User: An arginine on one of the target's loops offers a binder both a positive charge and a long side chain to lean against. The target is a 6-phosphogluconate dehydrogenase NADP-binding domain-containing protein from Sneathiella, possibly just one domain of it, and the binder is a nanobody.

Target: MASLSGTSVGFLGLGDVGRPVLRRLKARGATVHATSRSPALRYKMARDAVNLYKTPAEVNNEIQNGIIFLMLSKQSLIDAFLTGEDGLLSNIATGALVVDLGQTSIDATRKYAEMVEAKGAHWMDAPALGSEQDAMEGRLTIRAGGRKEDFDRARPLLDEIARDIKYMGEIGAGQSAVPTL

Starting nanobody: EVQLVESGGGLVQPGGSLRLSCAASGRTEDIFIMGWYRQAPGKGRELVAGIDAFDDKTGYADSVKGRFTISRDNAKNTLYLQMNSLRPEDTAVYYCAFGYGFSITSNEKEYHYWGQGTLVTVSS

Backbone model:
Amino acid sequence: MASLSGTSVGFLGLGDVGRPVLRRLKARGATVHATSRSPALRYKMARDAVNLYKTPAEVNNEIQNGIIFLMLSKQSLIDAFLTGEDGLLSNIATGALVVDLGQTSIDATRKYAEMVEAKGAHWMDAPALGSEQDAMEGRLTIRAGGRKEDFDRARPLLDEIARDIKYMGEIGAGQSAVPTL
Amino acid sequence: EVQLVESGGGLVQPGGSLRLSCAASGRTEDIFIMGWYRQAPGKGRELVAGIDAFDDKTGYADSVKGRFTISRDNAKNTLYLQMNSLRPEDTAVYYCAFGYGFSITSNEKEYHYWGQGTLVTVSS
Repeated sequence: MASLSGTSVGFLGLGDVGRPVLRRLKARGATVHATSRSPALRYKMARDAVNLYKTPAEVNNEIQNGIIFLMLSKQSLIDAFLTGEDGLLSNIATGALVVDLGQTSIDATRKYAEMVEAKGAHWMDAPALGSEQDAMEGRLTIRAGGRKEDFDRARPLLDEIARDIKYMGEIGAGQSAVPTL
Repeated sequence: EVQLVESGGGLVQPGGSLRLSCAASGRTEDIFIMGWYRQAPGKGRELVAGIDAFDDKTGYADSVKGRFTISRDNAKNTLYLQMNSLRPEDTAVYYCAFGYGFSITSNEKEYHYWGQGTLVTVSS
């Protein structure tokens, strides 16, 4: 899809690859709701007209049963963003879809999927591979695992950030399809 | 990883003051909450002061309000605890803790890195 006008998404993880991905989604017309923990990063993101919040629970309020992308650098950050006070699980809506663009272990992926399923939401592992420049140019490689209908739902958004997207099967199949770090 | 090293503990008379420091090294860009815990002999750890990176909001245990002040110096990557009007019941090992949590809380699971502690003894 060349235009994401009318689409609202959540985005958690504003590192070197996360920020370009977020910027592409916004440039293609998405309304992006993101968290920021750093005053300096909040200043930079305000120049990009991104809606910024302190907590993942606040992002949930804005996206409701929509799609939330994660691009977090390590499992302990994912744990905090999911299960911490005011984390995603505190108020995630039934029908919400969490799309993990990071490289996360298969065991952790299954654990997180079970946690969100217990709340009536869904998880899709979708590790995105590529450089910062690949992210800026929408040329990431994505291998996705989860329910097929969740993949189909996310596909228009994934098309804007990646050039090579494959659905690999059930939850964890995306993480299985990428090199171990 | 983040490594934390406390300093500034020691022996002080009641009514005295001490300033604790917690030097942090490593990747601290994702750290959101920082705090000082203490553990008196035979007791569990308790949060005495916390500060967040979002807006530098602080919180204090009732037992130390008005006497302790938490602060930080981002340029030096250092957390401080200024302890004034010290009492014998403030005697404890003091730990700094850094975490990825979103709000200051006494829940230790929200703090992911811990120092080894510095002993403060308040004795007449």

How do they meet?

Model: All structures and outcomes here are computed predictions, untested by experiment. Numbering runs sequentially along each chain, with no antibody scheme.

That arginine is the target's R37, which meets the binder's CDR1 at D30 and F32. CDR2 reaches the target's K54 and R42. CDR3 covers a helix carrying the target's S76, L77, A80 and F81, and extends toward an acidic loop at E85 and D86.

User: What happens with D52N and T105S?

Model: This variant scores below the starting design. D52 in CDR2 forms a salt bridge with the target's K54, and T105 in CDR3 rests against and hydrogen-bonds to its E85. Asparagine removes the charge and serine drops a methyl group. Either could matter, but the variant's placement is too uncertain to tell.

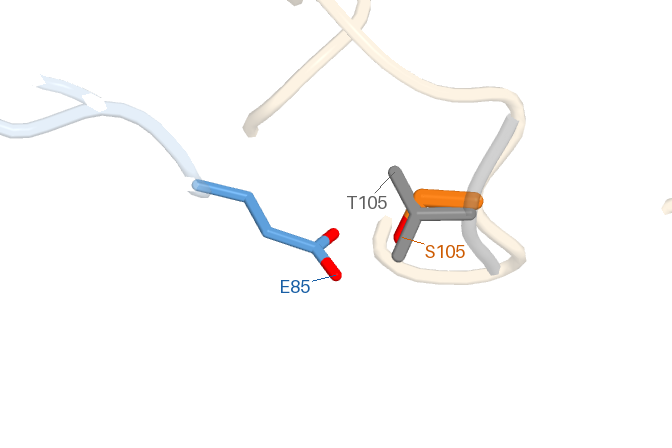
T105S beside the target's E85, with the old side chain gray, the new one orange and target residues blue. Only one of the repeated predictions is pictured each time, with dashes for its possible hydrogen bonds; a bond that most other predictions lack is treated as absent in the text.

User: And F102D?

Model: It is predicted to bind more weakly, with no reliable pose. F102 in CDR3 lies against the target's T55, P56, A80 and F81. That largely nonpolar patch probably suits an aromatic ring better than a small, charged group that is costly to strip of water.

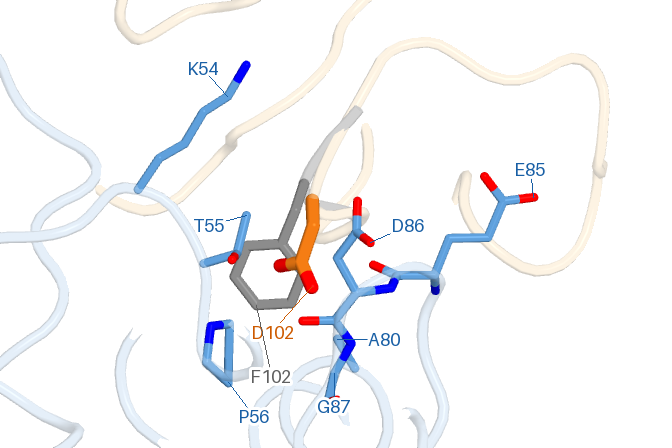
F102D laid onto the earlier design's pose, near the target's T55, P56 and A80.

User: What about N107D with E110Y?

Model: The pair comes out behind in the prediction. Both CDR3 residues only graze the target's loop around E85. An aspartate might be repelled there, but the variant has no dependable placement, and such faint original contacts explain little.

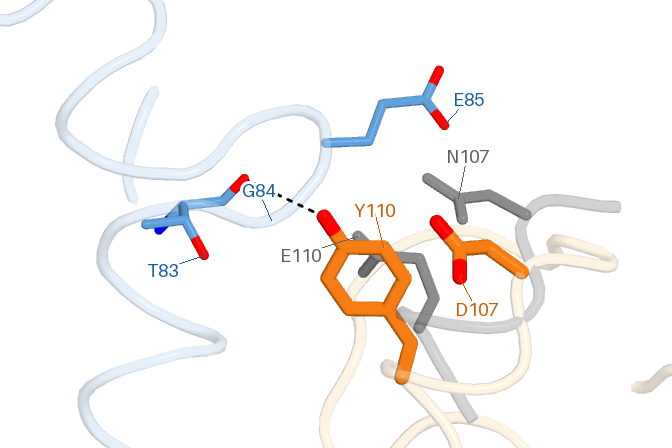
N107D and E110Y near the target's T83, G84 and E85.

User: How do S103D and H112W fare?

Model: They score below the starting design. In CDR3, S103 brushes the target's D86, and H112 its S76 and A80. Putting one acid beside another may be unfavorable, as may the bulk of tryptophan. Neither new side chain can be located reliably.

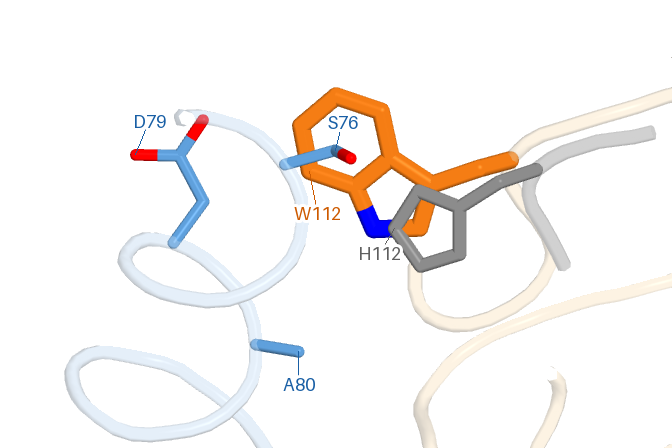
H112W near the target's S76, D79 and A80.

User: And Y100F with F102I?

Model: Predicted binding is weaker. Y100 in CDR3 hydrogen-bonds to the target's K74 and leans on its S76 and L77. Phenylalanine lacks the hydroxyl, while isoleucine replaces the flat ring at 102 with a branched chain. Both are hydrophobic, yet the pose becomes uncertain, so nonpolar character alone seems insufficient.

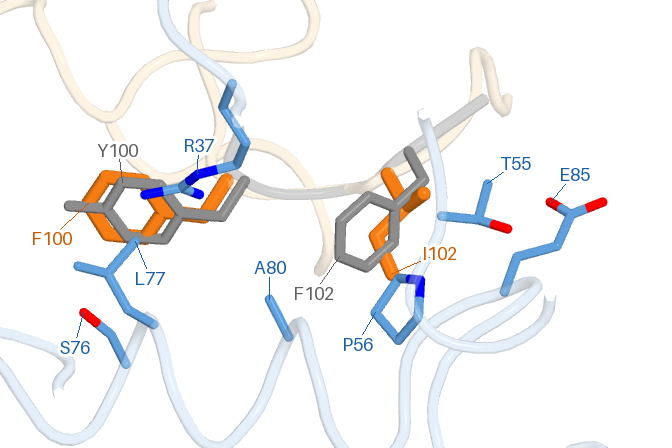
Y100F and F102I among the target's T55, P56, S76, L77 and A80.

User: What do D30R and F32Y do?

Model: This variant falls behind in the prediction. D30 forms a salt bridge and a backbone hydrogen bond with the target's R37, while F32 lies against its R37 and K54. Arginine could turn attraction into repulsion, though the added hydroxyl at 32 may also contribute. The model cannot settle on a placement.

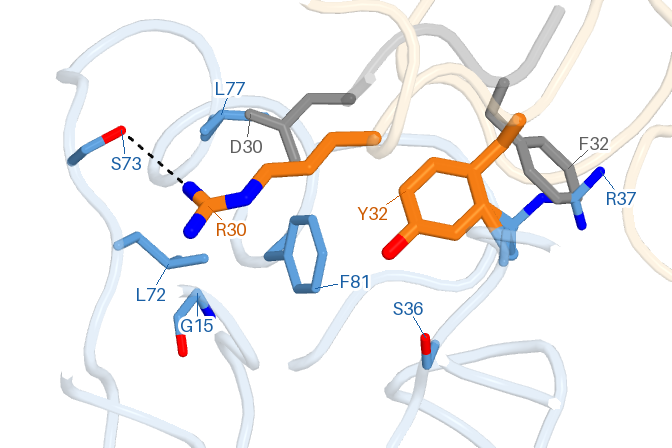
D30R and F32Y near the target's R37, L72 and L77.

User: How about Y100N and N107F?

Model: Together they score below the starting design, and their docking is unclear. Asparagine at 100 gives up the ring that covers the target's S76 and L77, while phenylalanine at 107 puts a greasy group near its charged E85. The lost ring is a plausible cause, but is not isolated.

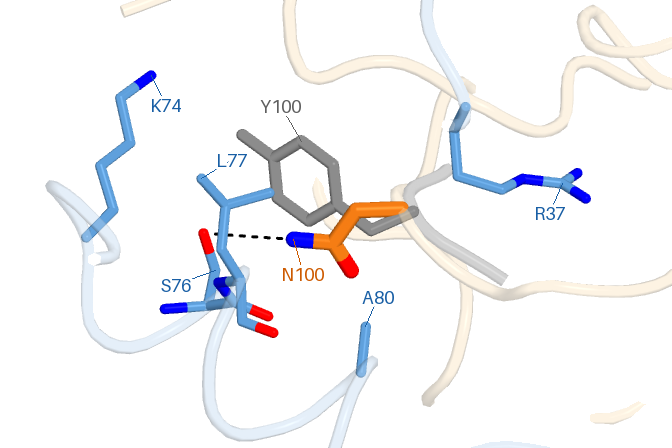
Y100N near the target's K74, S76 and L77.

User: And D52I with F102Y?

Model: The variant is predicted to bind more weakly. Isoleucine cannot form a salt bridge with the target's K54, and tyrosine brings a hydroxyl to the mostly nonpolar patch around its P56 and F81. With no trustworthy pose, both explanations remain inferences.

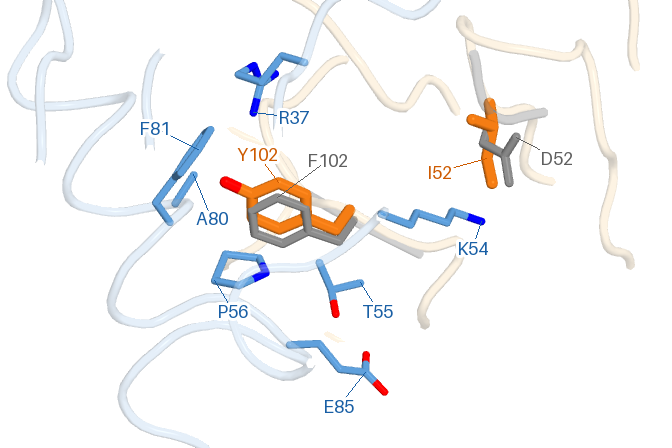
D52I and F102Y around the target's K54, P56 and F81.

User: What about D30Y and F54E?

Model: They come out behind in the prediction, so the starting design remains the running best. Tyrosine removes the charge facing the target's R37. In CDR2, F54 lies against the target's R42 and K54, and glutamate offers these an opposite charge but no ring. The pose is unresolved, and either substitution could be responsible.

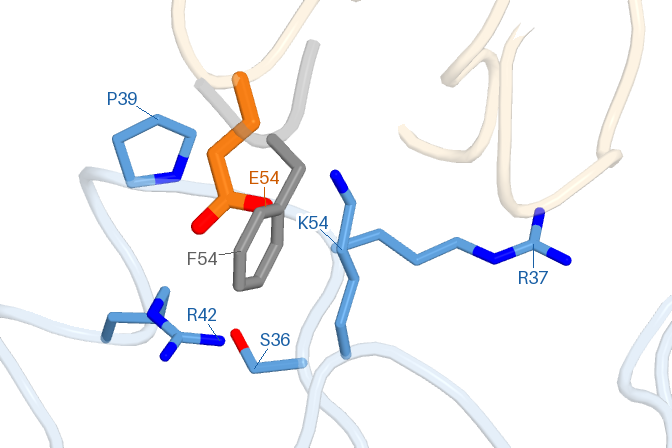
F54E near the target's R37, R42 and K54.

User: And S103Y by itself?

Model: It scores above the starting design and becomes the running best. Where serine hardly reaches the target's D86, tyrosine lies against E85 and D86 and hydrogen-bonds to D86. A long, neutral side chain that can donate a hydrogen bond appears to suit this acidic loop. The gain comes even though the binder's Y100 loses its hydrogen bond to the target's K74.

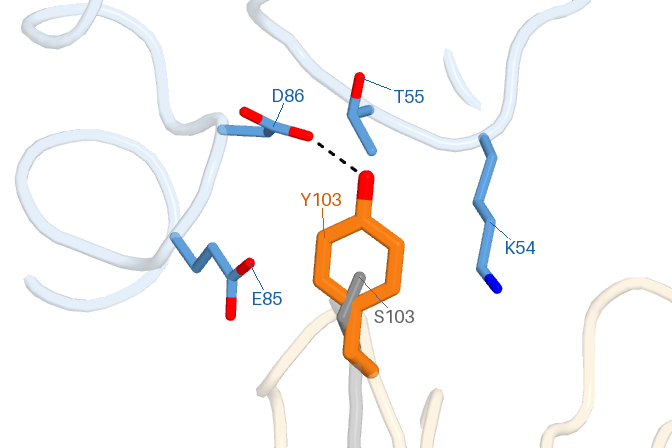
S103Y beside the target's E85 and D86.

User: Keeping Y103, what happens with I31K and Y100M?

Model: Predicted binding is much weaker, and the placement is unreliable. I31 in CDR1 just skims the target's R37, so lysine may bring like charges together. Methionine replaces the ring of Y100 against the target's S76 and L77 with a flexible chain, which may fit less snugly.

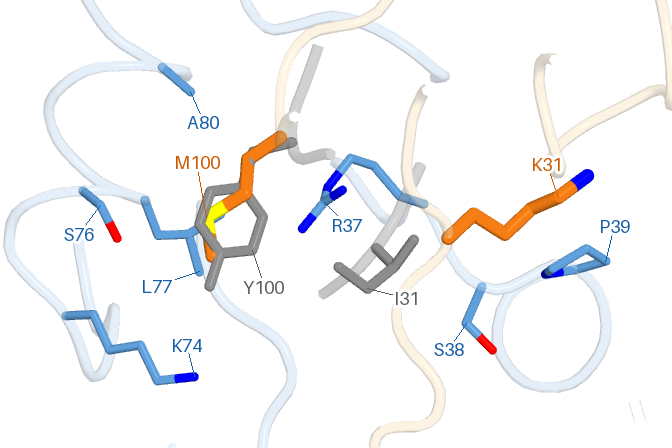
I31K and Y100M near the target's R37, S76 and L77.

User: How do F54R and Y103R compare?

Model: They score far below the running best. F54 now contacts the target's R42, Y53 and K54, an already positive neighborhood for an arginine. At 103, arginine could in principle pair with the target's E85 or D86, but it costs the tyrosine's contacts. No credible pose emerges to separate these effects.

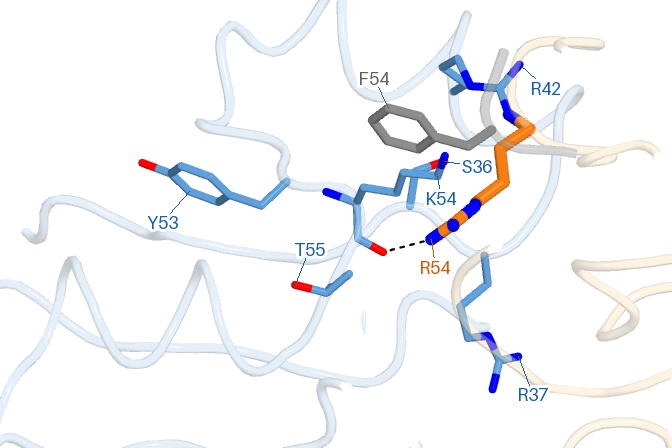
F54R near the target's R42, Y53 and K54.

User: And R27K?

Model: It scores about level with the running best and is not carried forward. Neither side chain at this CDR1 position holds a lasting contact with the target, and the charge is unchanged, which probably explains the indifference.

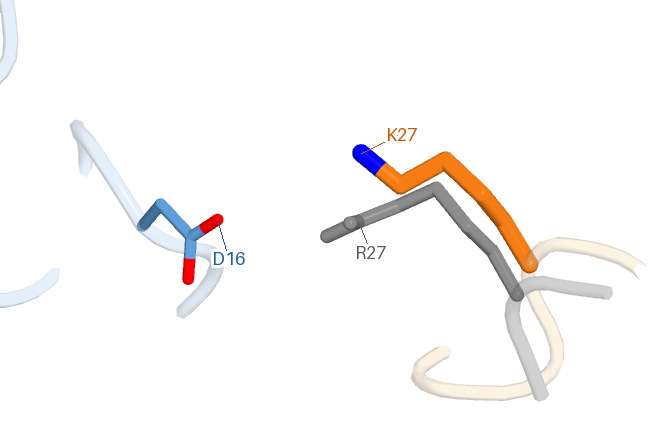
R27K, shown with the target's D16.

User: What do D30E and F54W give?

Model: The pair comes out ahead in the prediction and becomes the running best. By this stage D30 rests on the target's L77 without its salt bridge to R37, and E30 does likewise. W54 keeps the contacts with the target's R42, Y53 and K54, including the backbone hydrogen bond to R42. Its larger ring may cover those long side chains better, but the partners are unchanged and neither substitution can take sole credit.

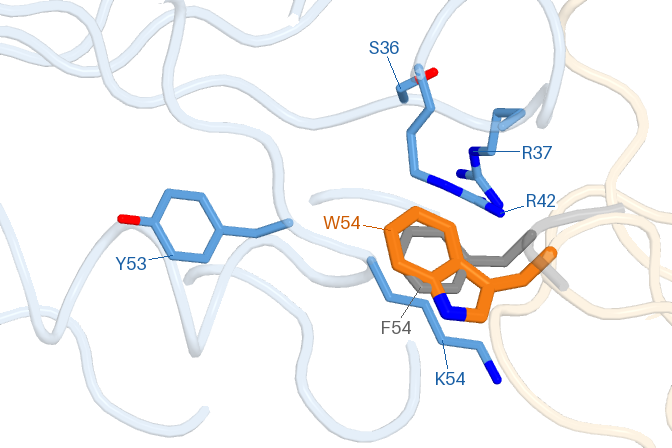
F54W against the target's R42, Y53 and K54.

User: And F32L with H112Q?

Model: This variant is predicted to bind more tightly, and both substitutions are kept. L32 touches the target's R37 and K54 as phenylalanine does, and Q112 stays at the fringe of its S76 and A80. The binder's Y103 loses a contact with the target's K54. These contacts do not explain the gain, though position 32 evidently needs no ring.

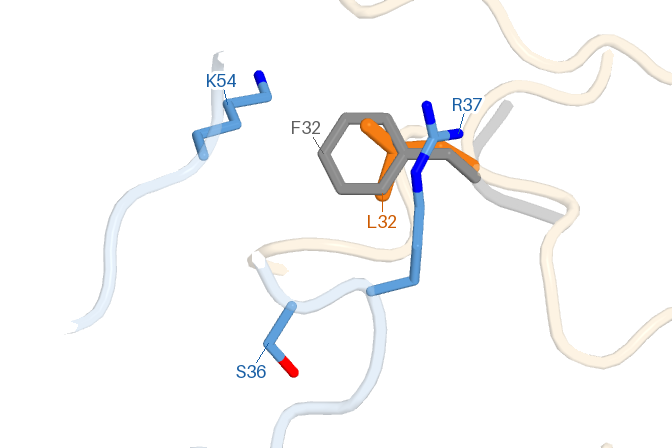
F32L beside the target's R37 and K54.

User: What happens with E30Y and L32G?

Model: They score above the running best and take its place. Going in, E30 touches the target's L77 and has a backbone hydrogen bond with R37. Y30 instead nestles against the target's G13, L72 and L77 and hydrogen-bonds to the backbone of G15 and M71, using both ring and hydroxyl. G32 gives up leucine's contact with the target's K54 and only brushes R37.

Removing that side chain may let CDR1 settle differently. Tyrosine at 30 also appears in the lower-scoring variant with F54E, so its value may depend on the accompanying residues.

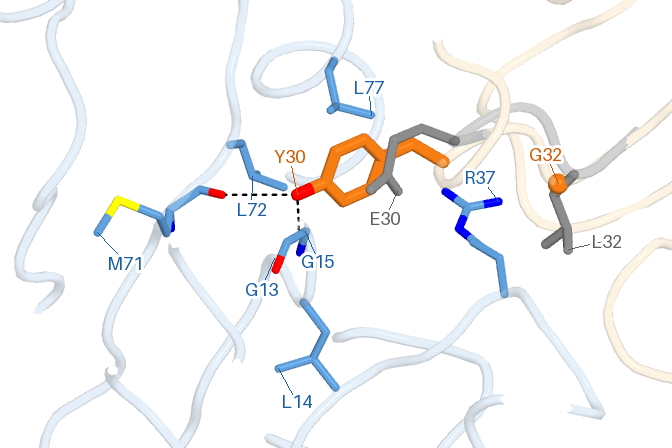
E30Y and L32G near the target's G13, G15, R37, M71, L72 and L77.

User: And I31L with F102L?

Model: This variant lands far behind in the prediction. Position 31 grazes the target's R37 either way. L102 retains the contacts F102 now makes with the target's R37, T55 and P56, and the backbone hydrogen bond to K54, but it loses F81 and touches D86 instead. Trading an aromatic neighbor for an acidic one plausibly hurts, although I31L may contribute.

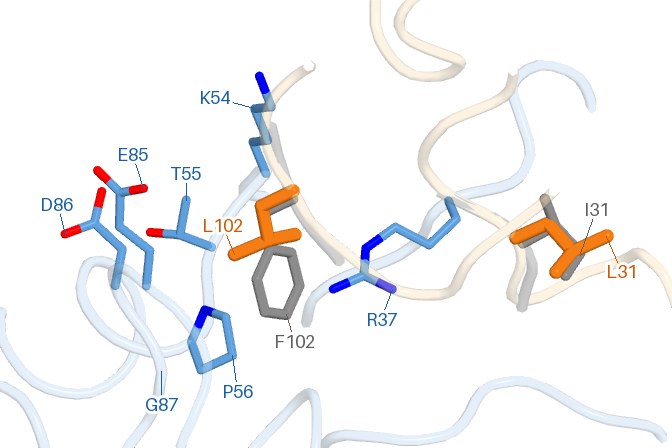
I31L and F102L near the target's R37, T55, P56 and D86.

User: Which design is best overall?

Model: The one carrying D30Y, F32G, F54W, S103Y and H112Q. It scores far above the start, and its interface is predicted with confidence.

Final nanobody: EVQLVESGGGLVQPGGSLRLSCAASGRTEYIGIMGWYRQAPGKGRELVAGIDAWDDKTGYADSVKGRFTISRDNAKNTLYLQMNSLRPEDTAVYYCAFGYGFYITSNEKEYQYWGQGTLVTVSS

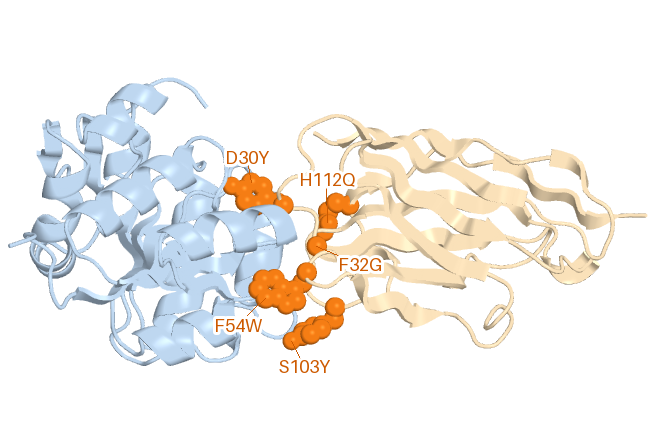
The whole final complex, with the target pale blue, the binder pale orange and side chains that differ from the start as orange spheres.

User: So what does this target want from a binder?

Model: The predictions favor well-placed aromatic side chains. On the binder, that means tyrosine at 30, reaching the target's L72, L77 and nearby backbone, together with glycine at 32. It means tryptophan at 54 against the target's R42, Y53 and K54, and tyrosine at 100 over its S76 and L77. Position 102 favors phenylalanine against the target's P56 and F81, and 103 favors tyrosine bonding to its D86.

Polar contacts complete the modelled interface. The binder's D52 pairs with the target's K54, its E1 and Y113 engage K74, and Y100 and G101 make backbone hydrogen bonds with R37.

The predictions argue against an acid at 102. Less firmly, because those substitutions come in pairs, they discourage any other replacement tried at 100 or 102, removing the acid at 52, placing a charge at 54 or 103, and adding positive charge beside the target's R37.